The binder, an antibody Fv, covers a largely helical face of a Paenibacillus transcriptional regulator, together with the adjoining loops. All structures and outcomes here come from computation rather than measurement.

Target sequence: MRLSQKSLEIACSILNYQNKRGMPPTVDEIRNFVGLRNRSTVYAHLKKLKEEGVVDWVSGESRTLNVLRSDFVVSEYARLLHEKRSDYIYK

Starting Fv: VH: EVQLVESGGGLIQPGGSLRLSCAASGLTLSDHDMHWVRQAPGKGLEWVSVLWDSGNTKYADSVKGRFTISRNNSKNTLYLQMNSLRAEDTAIYYCARELLHILDSWGQGTLVTVSS VL: DIQMTQSPSSVSASVGDRVTITCRASQGYSFLTAWYQQKPGKAPQLLIYAAKYLDSGVPPRFSGSGSGTDFTLTITSLQPEDFASYYCQQYNYGEGITFGGGTKVEIK

Computed backbone of the complex, before any changes:
Amino acid sequence: MRLSQKSLEIACSILNYQNKRGMPPTVDEIRNFVGLRNRSTVYAHLKKLKEEGVVDWVSGESRTLNVLRSDFVVSEYARLLHEKRSDYIYK
Amino acid sequence: EVQLVESGGGLIQPGGSLRLSCAASGLTLSDHDMHWVRQAPGKGLEWVSVLWDSGNTKYADSVKGRFTISRNNSKNTLYLQMNSLRAEDTAIYYCARELLHILDSWGQGTLVTVSS
Amino acid sequence: DIQMTQSPSSVSASVGDRVTITCRASQGYSFLTAWYQQKPGKAPQLLIYAAKYLDSGVPPRFSGSGSGTDFTLTITSLQPEDFASYYCQQYNYGEGITFGGGTKVEIK
Repeated sequence: MRLSQKSLEIACSILNYQNKRGMPPTVDEIRNFVGLRNRSTVYAHLKKLKEEGVVDWVSGESRTLNVLRSDFVVSEYARLLHEKRSDYIYK
Repeated sequence: EVQLVESGGGLIQPGGSLRLSCAASGLTLSDHDMHWVRQAPGKGLEWVSVLWDSGNTKYADSVKGRFTISRNNSKNTLYLQMNSLRAEDTAIYYCARELLHILDSWGQGTLVTVSS
Repeated sequence: DIQMTQSPSSVSASVGDRVTITCRASQGYSFLTAWYQQKPGKAPQLLIYAAKYLDSGVPPRFSGSGSGTDFTLTITSLQPEDFASYYCQQYNYGEGITFGGGTKVEIK
């Protein structure tokens, strides 16, 4: 399974914020962190991440985001960055 | 090939203003998160600002309210407007392209000297 | 604020030596860490990303490691072209980028 770059950035931002603050971020905080204009775009990515079993949350409650597959998120981030750096160098 | 070329640096007195430019080739600026990073003579790297591809911005506390990052998409050029300059703003200013949270392409830098 | 404490600030070494540079982040997740090499009069260049992955063209004598808040760059057999300054970097959602203070590797 491969996540889009933006979905992966969103998952990474949740993990990073959790480690820093001891609580999950809000959707609006995520929007700001990853440089998106609209909350609806963030929510679309979160729904896809939930469909893939990567994140979950409590409907209607703020600060309940949870990354269920943190090792997967970290390894996919590293793999995607490696792939993109290799593409730029070997073109 | 990605190239970033900064210009607009020079000698300015405290309180003055300068606008730095970063002309890009080999990439479309509006598709990328772009940064300014500075380095005072003999010192380390200091992050200054980001312009996300969405148009949103963020600034280091040391420059907030005085510096403005922007771009002109038709000229494929990034800008840093620097107002109310201080001696501690003296540095080489680099523009850089972000790829997945790392700065993978850097310009050669332009020197700004703020001195009476 | 996230701070990166990089040590040592300088090291004098000979060709063939093993050099170890460390960074400690005040907080943050280790996989968002990179290392840059900067030669005099030049812009920094990416060396290591995601804490341990070598950028293309980087010799295998360079390695990165780390977990949590502690990160290490190692050069196992220093070469003349490795005399440079090295910077760690952490990407911090909501606060931008933080650099370590740098390490100058000088010839003894």

Numbering is sequential along each chain. Binder residues are marked VH or VL, and unmarked residues belong to the target. Each design is compared with the parent sequence, the best found up to that point.

In design 1, VH Trp52 to Tyr is predicted to leave affinity about the same. Either ring in this CDR-H2 position rests on the loop residue Gly35, suggesting that the larger indole is dispensable. The parent sequence stays.

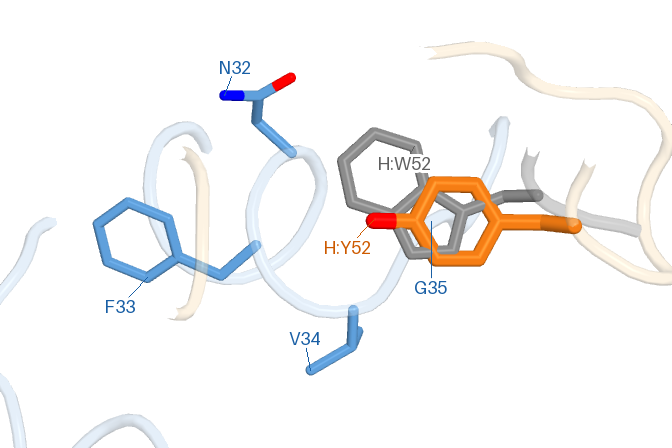
VH Trp52 to Tyr near Val34 and Gly35, with the old side chain gray, the new one orange and target residues blue. Each close-up shows one of several predicted models, with close polar atoms joined by dashes; the discussion ignores those that don't recur across predictions.

If VL Phe31 to Leu and VL Tyr49 to Arg are made together (design 2), binding is probably severely compromised. Originally, the CDR-L1 phenylalanine lies against Cys12, Val74 and Tyr77, while the framework tyrosine meets Leu81, His82 and Arg85. The variant cannot be placed reliably, so its contacts are unknown. Losing two rings and putting a positive charge near Arg85 may both contribute.

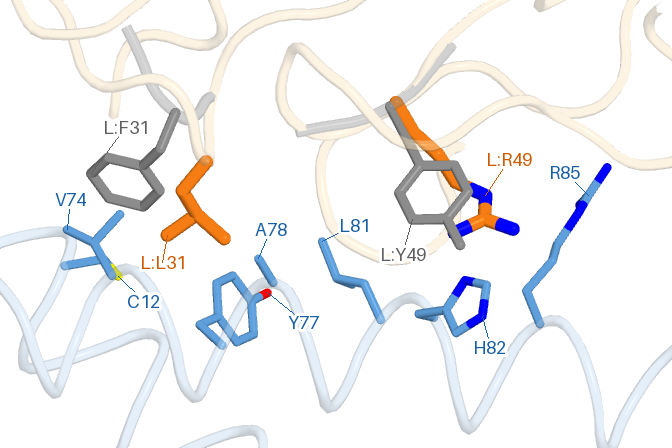
VL Phe31 to Leu and VL Tyr49 to Arg, with Cys12, Tyr77, Leu81, His82 and Arg85.

For design 3, VH Ile102 to Thr with VL Tyr29 to Gly, the prediction is impaired binding. In CDR-H3, threonine gives up isoleucine's hydrophobic contact with Leu81, and in CDR-L1, glycine only grazes the Asn19 that tyrosine covers. Either loss of packing could be responsible.

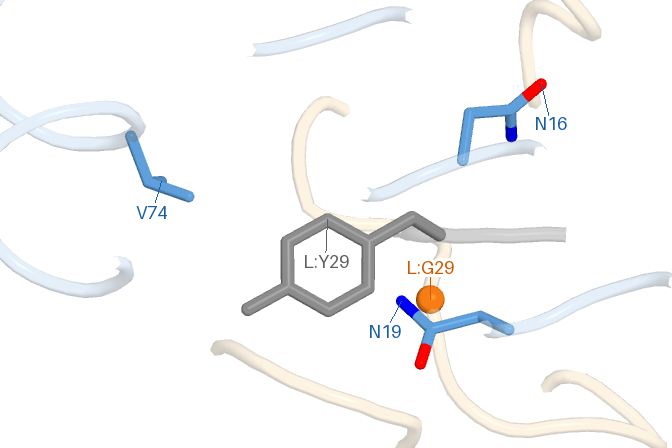
VL Tyr29 to Gly near Asn16 and Asn19.

After VL Tyr53 to Trp and VL Tyr93 to Phe (design 4), the modelled interface is plausibly less stable. The CDR-L2 tryptophan keeps His82 but loses Ala78. In CDR-L3, phenylalanine has no hydroxyl to bond to the Glu9 backbone, and contacts with Asn16 and Phe33 also disappear. The two effects cannot be separated.

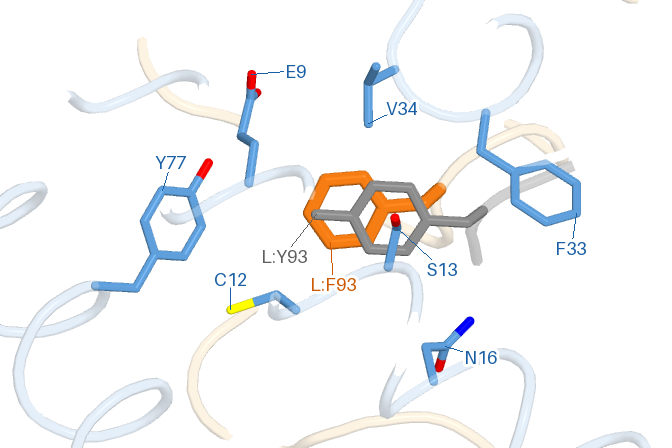
VL Tyr93 to Phe among Glu9, Cys12, Ser13, Asn16 and Phe33.

With VH Ser54 to Trp and VH Leu100 to Thr (design 5), predicted affinity sinks below that of the parent sequence. Tryptophan trades CDR-H2 hydrogen bonds to Gly35 and Arg37 for packing against Phe33 and Gly35. The CDR-H3 leucine reaches Gln5, Leu80, Leu81 and Lys84 and bonds to Tyr77 through its backbone, whereas threonine retains only Leu81. The Fv shifts, perhaps because the shorter, more polar residue anchors it poorly.

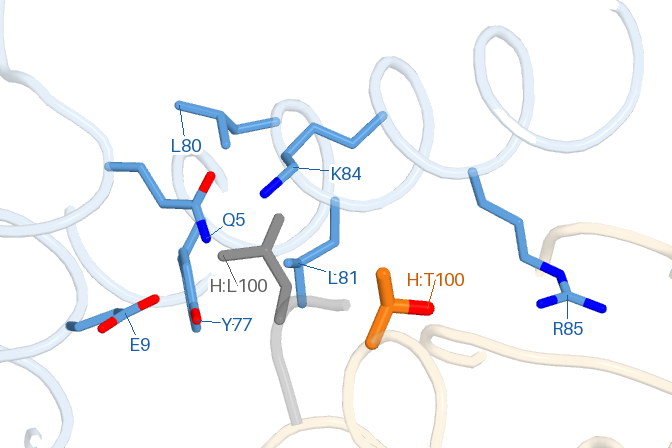
VH Leu100 to Thr with Gln5, Tyr77, Leu80, Leu81 and Lys84.

Design 6, VL Gly28 to Leu, is expected to bind more weakly than the parent sequence. Glycine at this CDR-L1 position only skims Asn16. Leucine reaches Asn19, but VL Tyr29 loses that same contact. A nonpolar side chain may gain little beside these amides while restricting the loop's backbone.

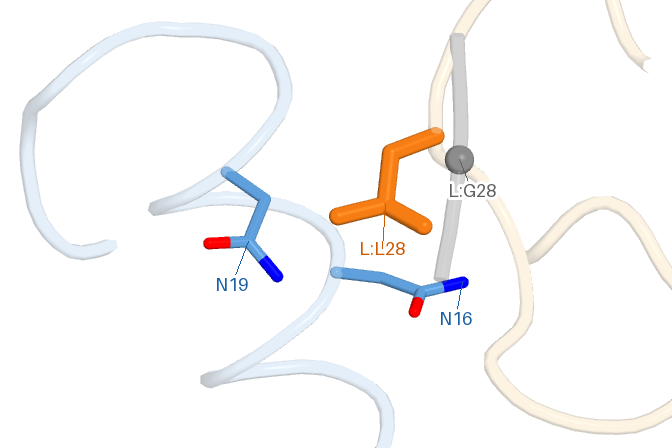
VL Gly28 to Leu beside Asn16 and Asn19.

In design 7, combining VH Trp52 to Tyr with VH Asn56 to Val is predicted to boost affinity. Valine settles against Gly35 and Arg37, where asparagine hardly meets the loop, and tyrosine now covers Val34 as well as Gly35. VH Lys58 gains a hydrogen bond to the target's Asn32. Since the tyrosine alone is neutral, the benefit probably comes from valine or from the pairing. Both substitutions enter the parent sequence.

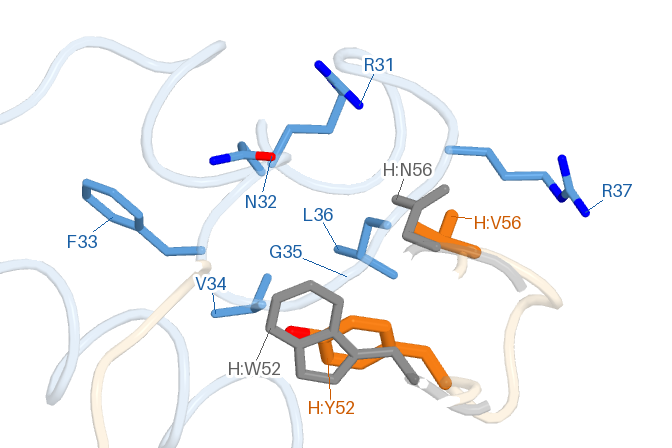
VH Trp52 to Tyr and VH Asn56 to Val along Val34, Gly35, Leu36 and Arg37.

If VH Asp104 to Trp is made (design 8), predicted binding is greatly compromised. The CDR-H3 aspartate forms a salt bridge with Arg85. Tryptophan lies against Leu81 and Arg85 but cannot pair with the charge, and added bulk appears to be a poor replacement.

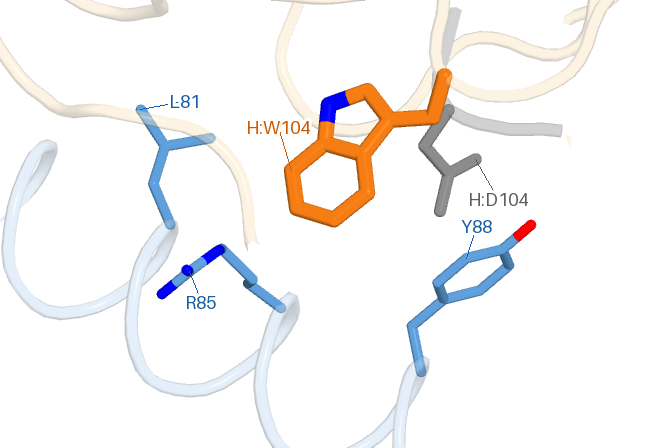
VH Asp104 to Trp with Leu81, Arg85 and Tyr88.

For design 9, VH His101 to Phe, the prediction is improved binding. In the parent sequence, this CDR-H3 histidine contacts Cys12 and Tyr77, whereas phenylalanine meets Glu9, Cys12 and Phe33. A more hydrophobic ring plausibly suits the nonpolar patch formed by Cys12 and Phe33. The substitution is carried forward.

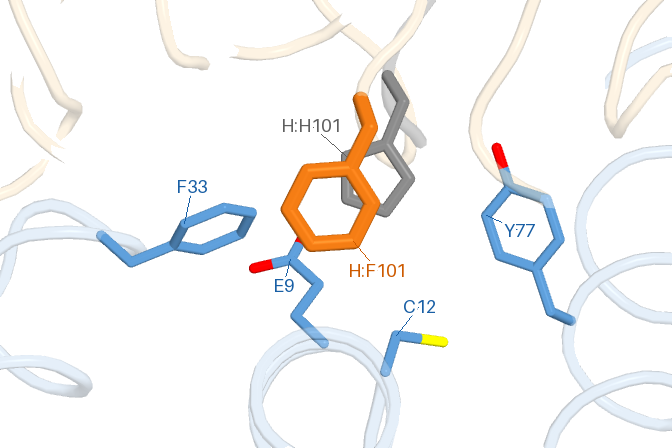
VH His101 to Phe among Glu9, Cys12, Phe33 and Tyr77.

After VH Phe101 to Asn (design 10), the modelled interface is much less stable. Asparagine loses the contacts with Glu9, Cys12 and Phe33 and merely brushes Tyr77. Together with the histidine result, this suggests that the site rewards size and hydrophobicity. Phenylalanine stays.

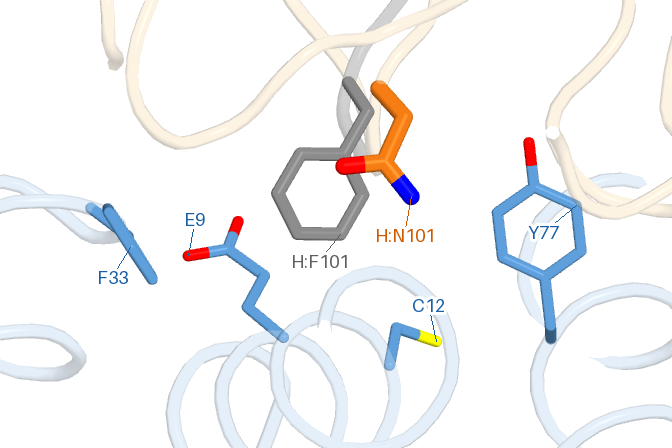
VH Phe101 to Asn with Glu9, Cys12, Phe33 and Tyr77.

With VH Leu100 to Phe and VL Tyr91 to Phe (design 11), affinity probably falls below that of the parent sequence. The new VH ring keeps leucine's contacts and adds Lys84, while the CDR-L3 ring, without its hydroxyl, draws back from Phe33. That retreat may outweigh the added contact, although neither substitution is tested alone.

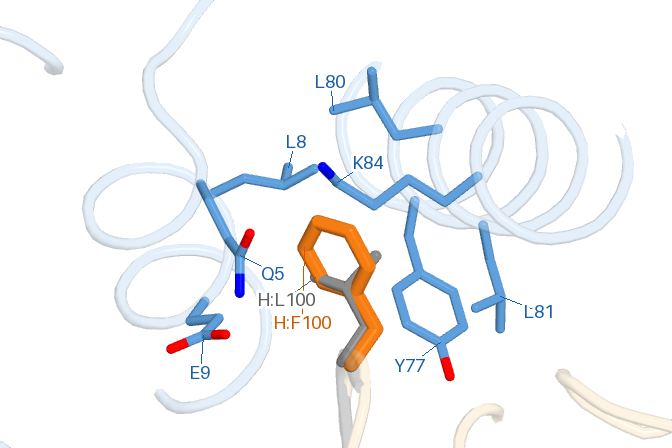
VH Leu100 to Phe with Gln5, Glu9, Tyr77, Leu80, Leu81 and Lys84.

Design 12, VH Ile102 to Pro with VL Ser30 to Pro, will presumably bind far more weakly than the parent sequence. The VH proline still touches Leu81, but the CDR-L1 proline loses serine's hydrogen bond to Asn16. This seems too little to explain so large a drop, and backbone strain from either proline may contribute.

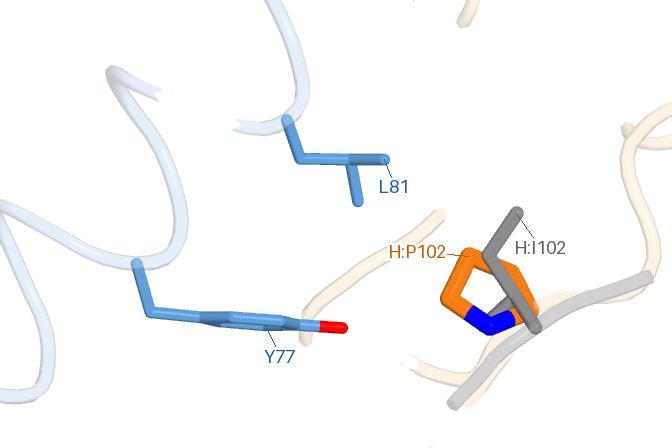
VH Ile102 to Pro near Tyr77 and Leu81.

In design 13, VH Asp104 to Asn with VL Leu32 to Tyr is predicted to compromise affinity severely. Asparagine is close to aspartate in shape but uncharged, and it loses Arg85 altogether. In CDR-L1, tyrosine keeps leucine's contact with Tyr77, exchanges Asn16 for Cys12 and Val74, and bonds to the Val74 backbone. The lost salt bridge is a likely cause, echoing design 8, though the tyrosine may share in it.

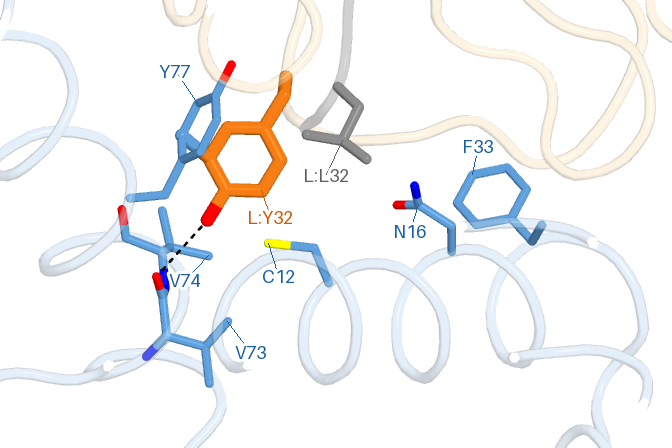
VL Leu32 to Tyr among Cys12, Asn16, Val74 and Tyr77.

If VL Leu32 to Ala and VL Gly94 to Ser are made (design 14), binding is probably much poorer. Alanine is too short to maintain leucine's packing against Asn16 and Tyr77. The CDR-L3 glycine only skirts the target's Asn32, and serine makes no lasting contact. Lost packing, an altered loop conformation or both could account for the decline.

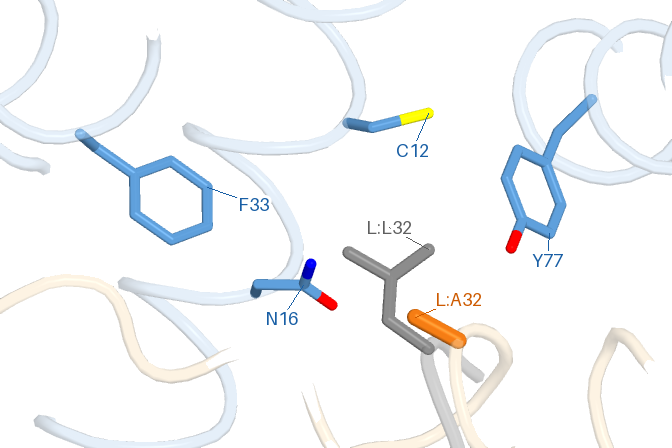
VL Leu32 to Ala with Cys12, Asn16, Phe33 and Tyr77.

For design 15, VH His32 to Asn with VL Ala51 to Leu, the prediction is improved binding. Neither position, in CDR-H1 and CDR-L2 respectively, touches the target consistently before or after, so direct contacts do not explain the gain. Elsewhere, VL Leu32 picks up Cys12 and Phe33, and VL Gln37 bonds to Tyr90, which may reflect a subtle resettling of the Fv. Both substitutions join the parent sequence.

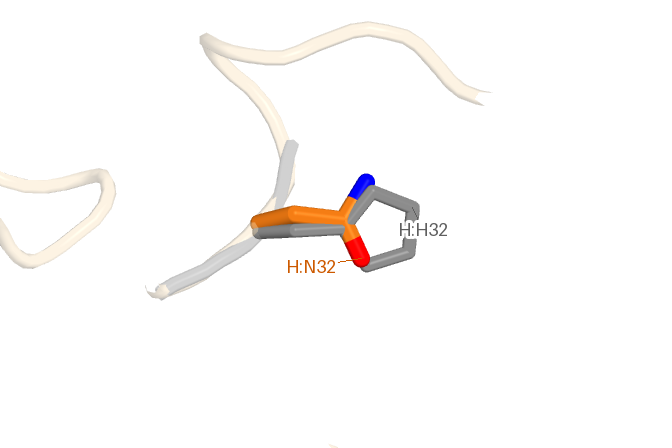
VH His32 to Asn, with no target residue near enough to be drawn.

After VH Asp104 to Gly and VL Ser30 to Gln (design 16), the predicted interface is less stable. Glycine preserves a backbone hydrogen bond to Arg85 but not the salt bridge. Glutamine lies against Asn16 and Lys20 without serine's hydrogen bonds to Asn16 and Asn19. Either loss of polar pairing could matter.

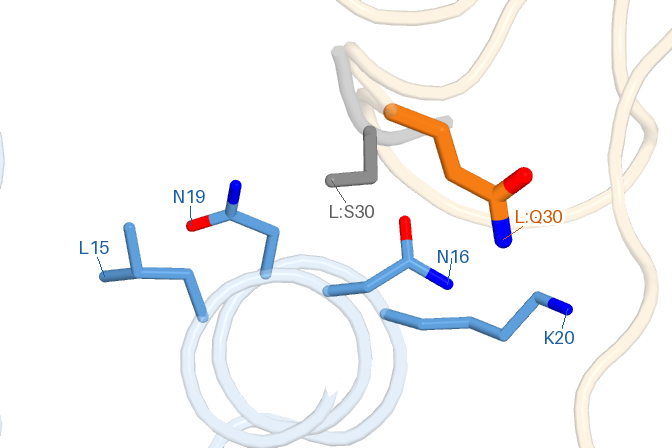
VL Ser30 to Gln beside Asn16, Asn19 and Lys20.

With VH Val56 to Ala and VL Ser30 to Arg (design 17), affinity probably drops below that of the parent sequence. Alanine scarcely reaches Gly35 and Arg37, and arginine holds no stable contact where serine bonds to Asn16 and Asn19. The result fits a role for both original side chains without isolating either.

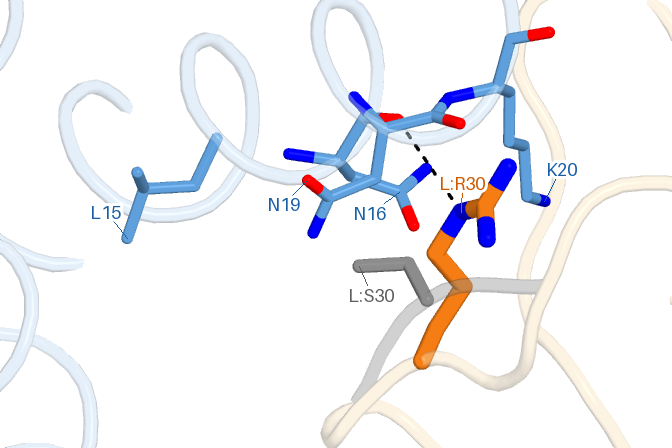
VL Ser30 to Arg near Leu15, Asn16, Asn19 and Lys20.

Design 18, VH Ser54 to Gly, is expected to bind on par with the parent sequence. The hydrogen bond to the Gly35 backbone goes, while the binder's backbone bond to Arg37 remains, so the hydroxyl appears to add little. The substitution is not adopted.

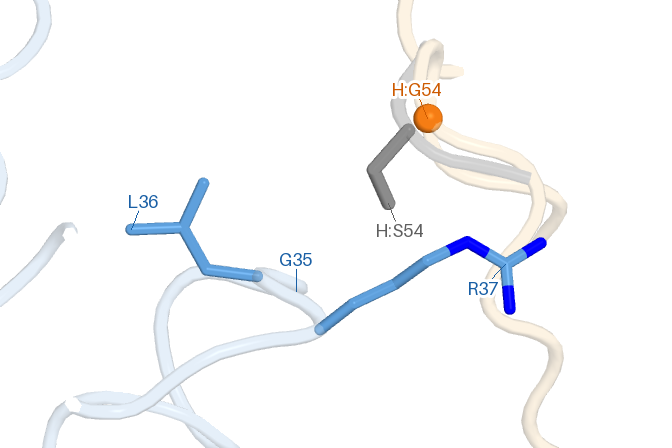
VH Ser54 to Gly beside Gly35, Leu36 and Arg37.

The best overall is design 15, which has a confidently modelled interface and is predicted to bind far better than the starting Fv. It carries VH His32 to Asn, VH Trp52 to Tyr, VH Asn56 to Val, VH His101 to Phe and VL Ala51 to Leu.

Final Fv: VH: EVQLVESGGGLIQPGGSLRLSCAASGLTLSDNDMHWVRQAPGKGLEWVSVLYDSGVTKYADSVKGRFTISRNNSKNTLYLQMNSLRAEDTAIYYCARELLFILDSWGQGTLVTVSS VL: DIQMTQSPSSVSASVGDRVTITCRASQGYSFLTAWYQQKPGKAPQLLIYALKYLDSGVPPRFSGSGSGTDFTLTITSLQPEDFASYYCQQYNYGEGITFGGGTKVEIK

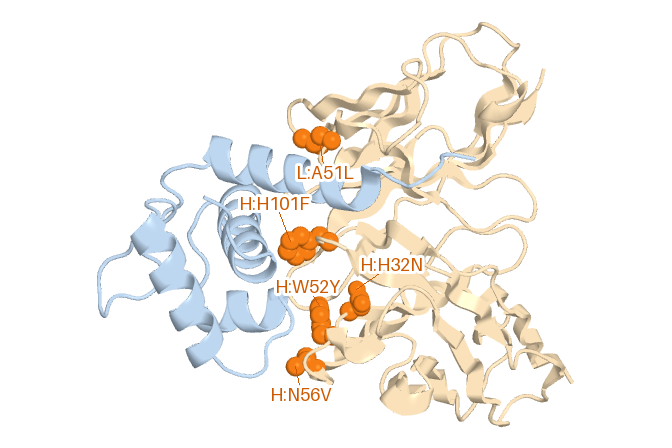
The final complex, with the target pale blue, the binder pale orange and side chains that differ from the start as orange spheres.

For this target, the predictions most clearly favor a hydrophobic ring at VH 101, against Cys12 and Phe33, and an aspartate at VH 104, paired with Arg85. On the Val34 to Arg37 stretch, they favor tyrosine at VH 52 together with valine at VH 56, while VH 54 accepts serine or glycine.

Paired substitutions give less certain support for aliphatic side chains at VH 100, VH 102 and VL 32, covering Tyr77, Leu80 and Leu81. The same caution applies to keeping the rings of VL Phe31, Tyr49, Tyr53, Tyr91 and Tyr93, and to a small hydrogen-bonding serine at VL 30 facing Asn16 and Asn19. The predictions argue against removing the charge opposite Arg85, placing small or polar residues on the hydrophobic patches, adding bulk at VL 28, and introducing prolines at VH 102 and VL 30 together.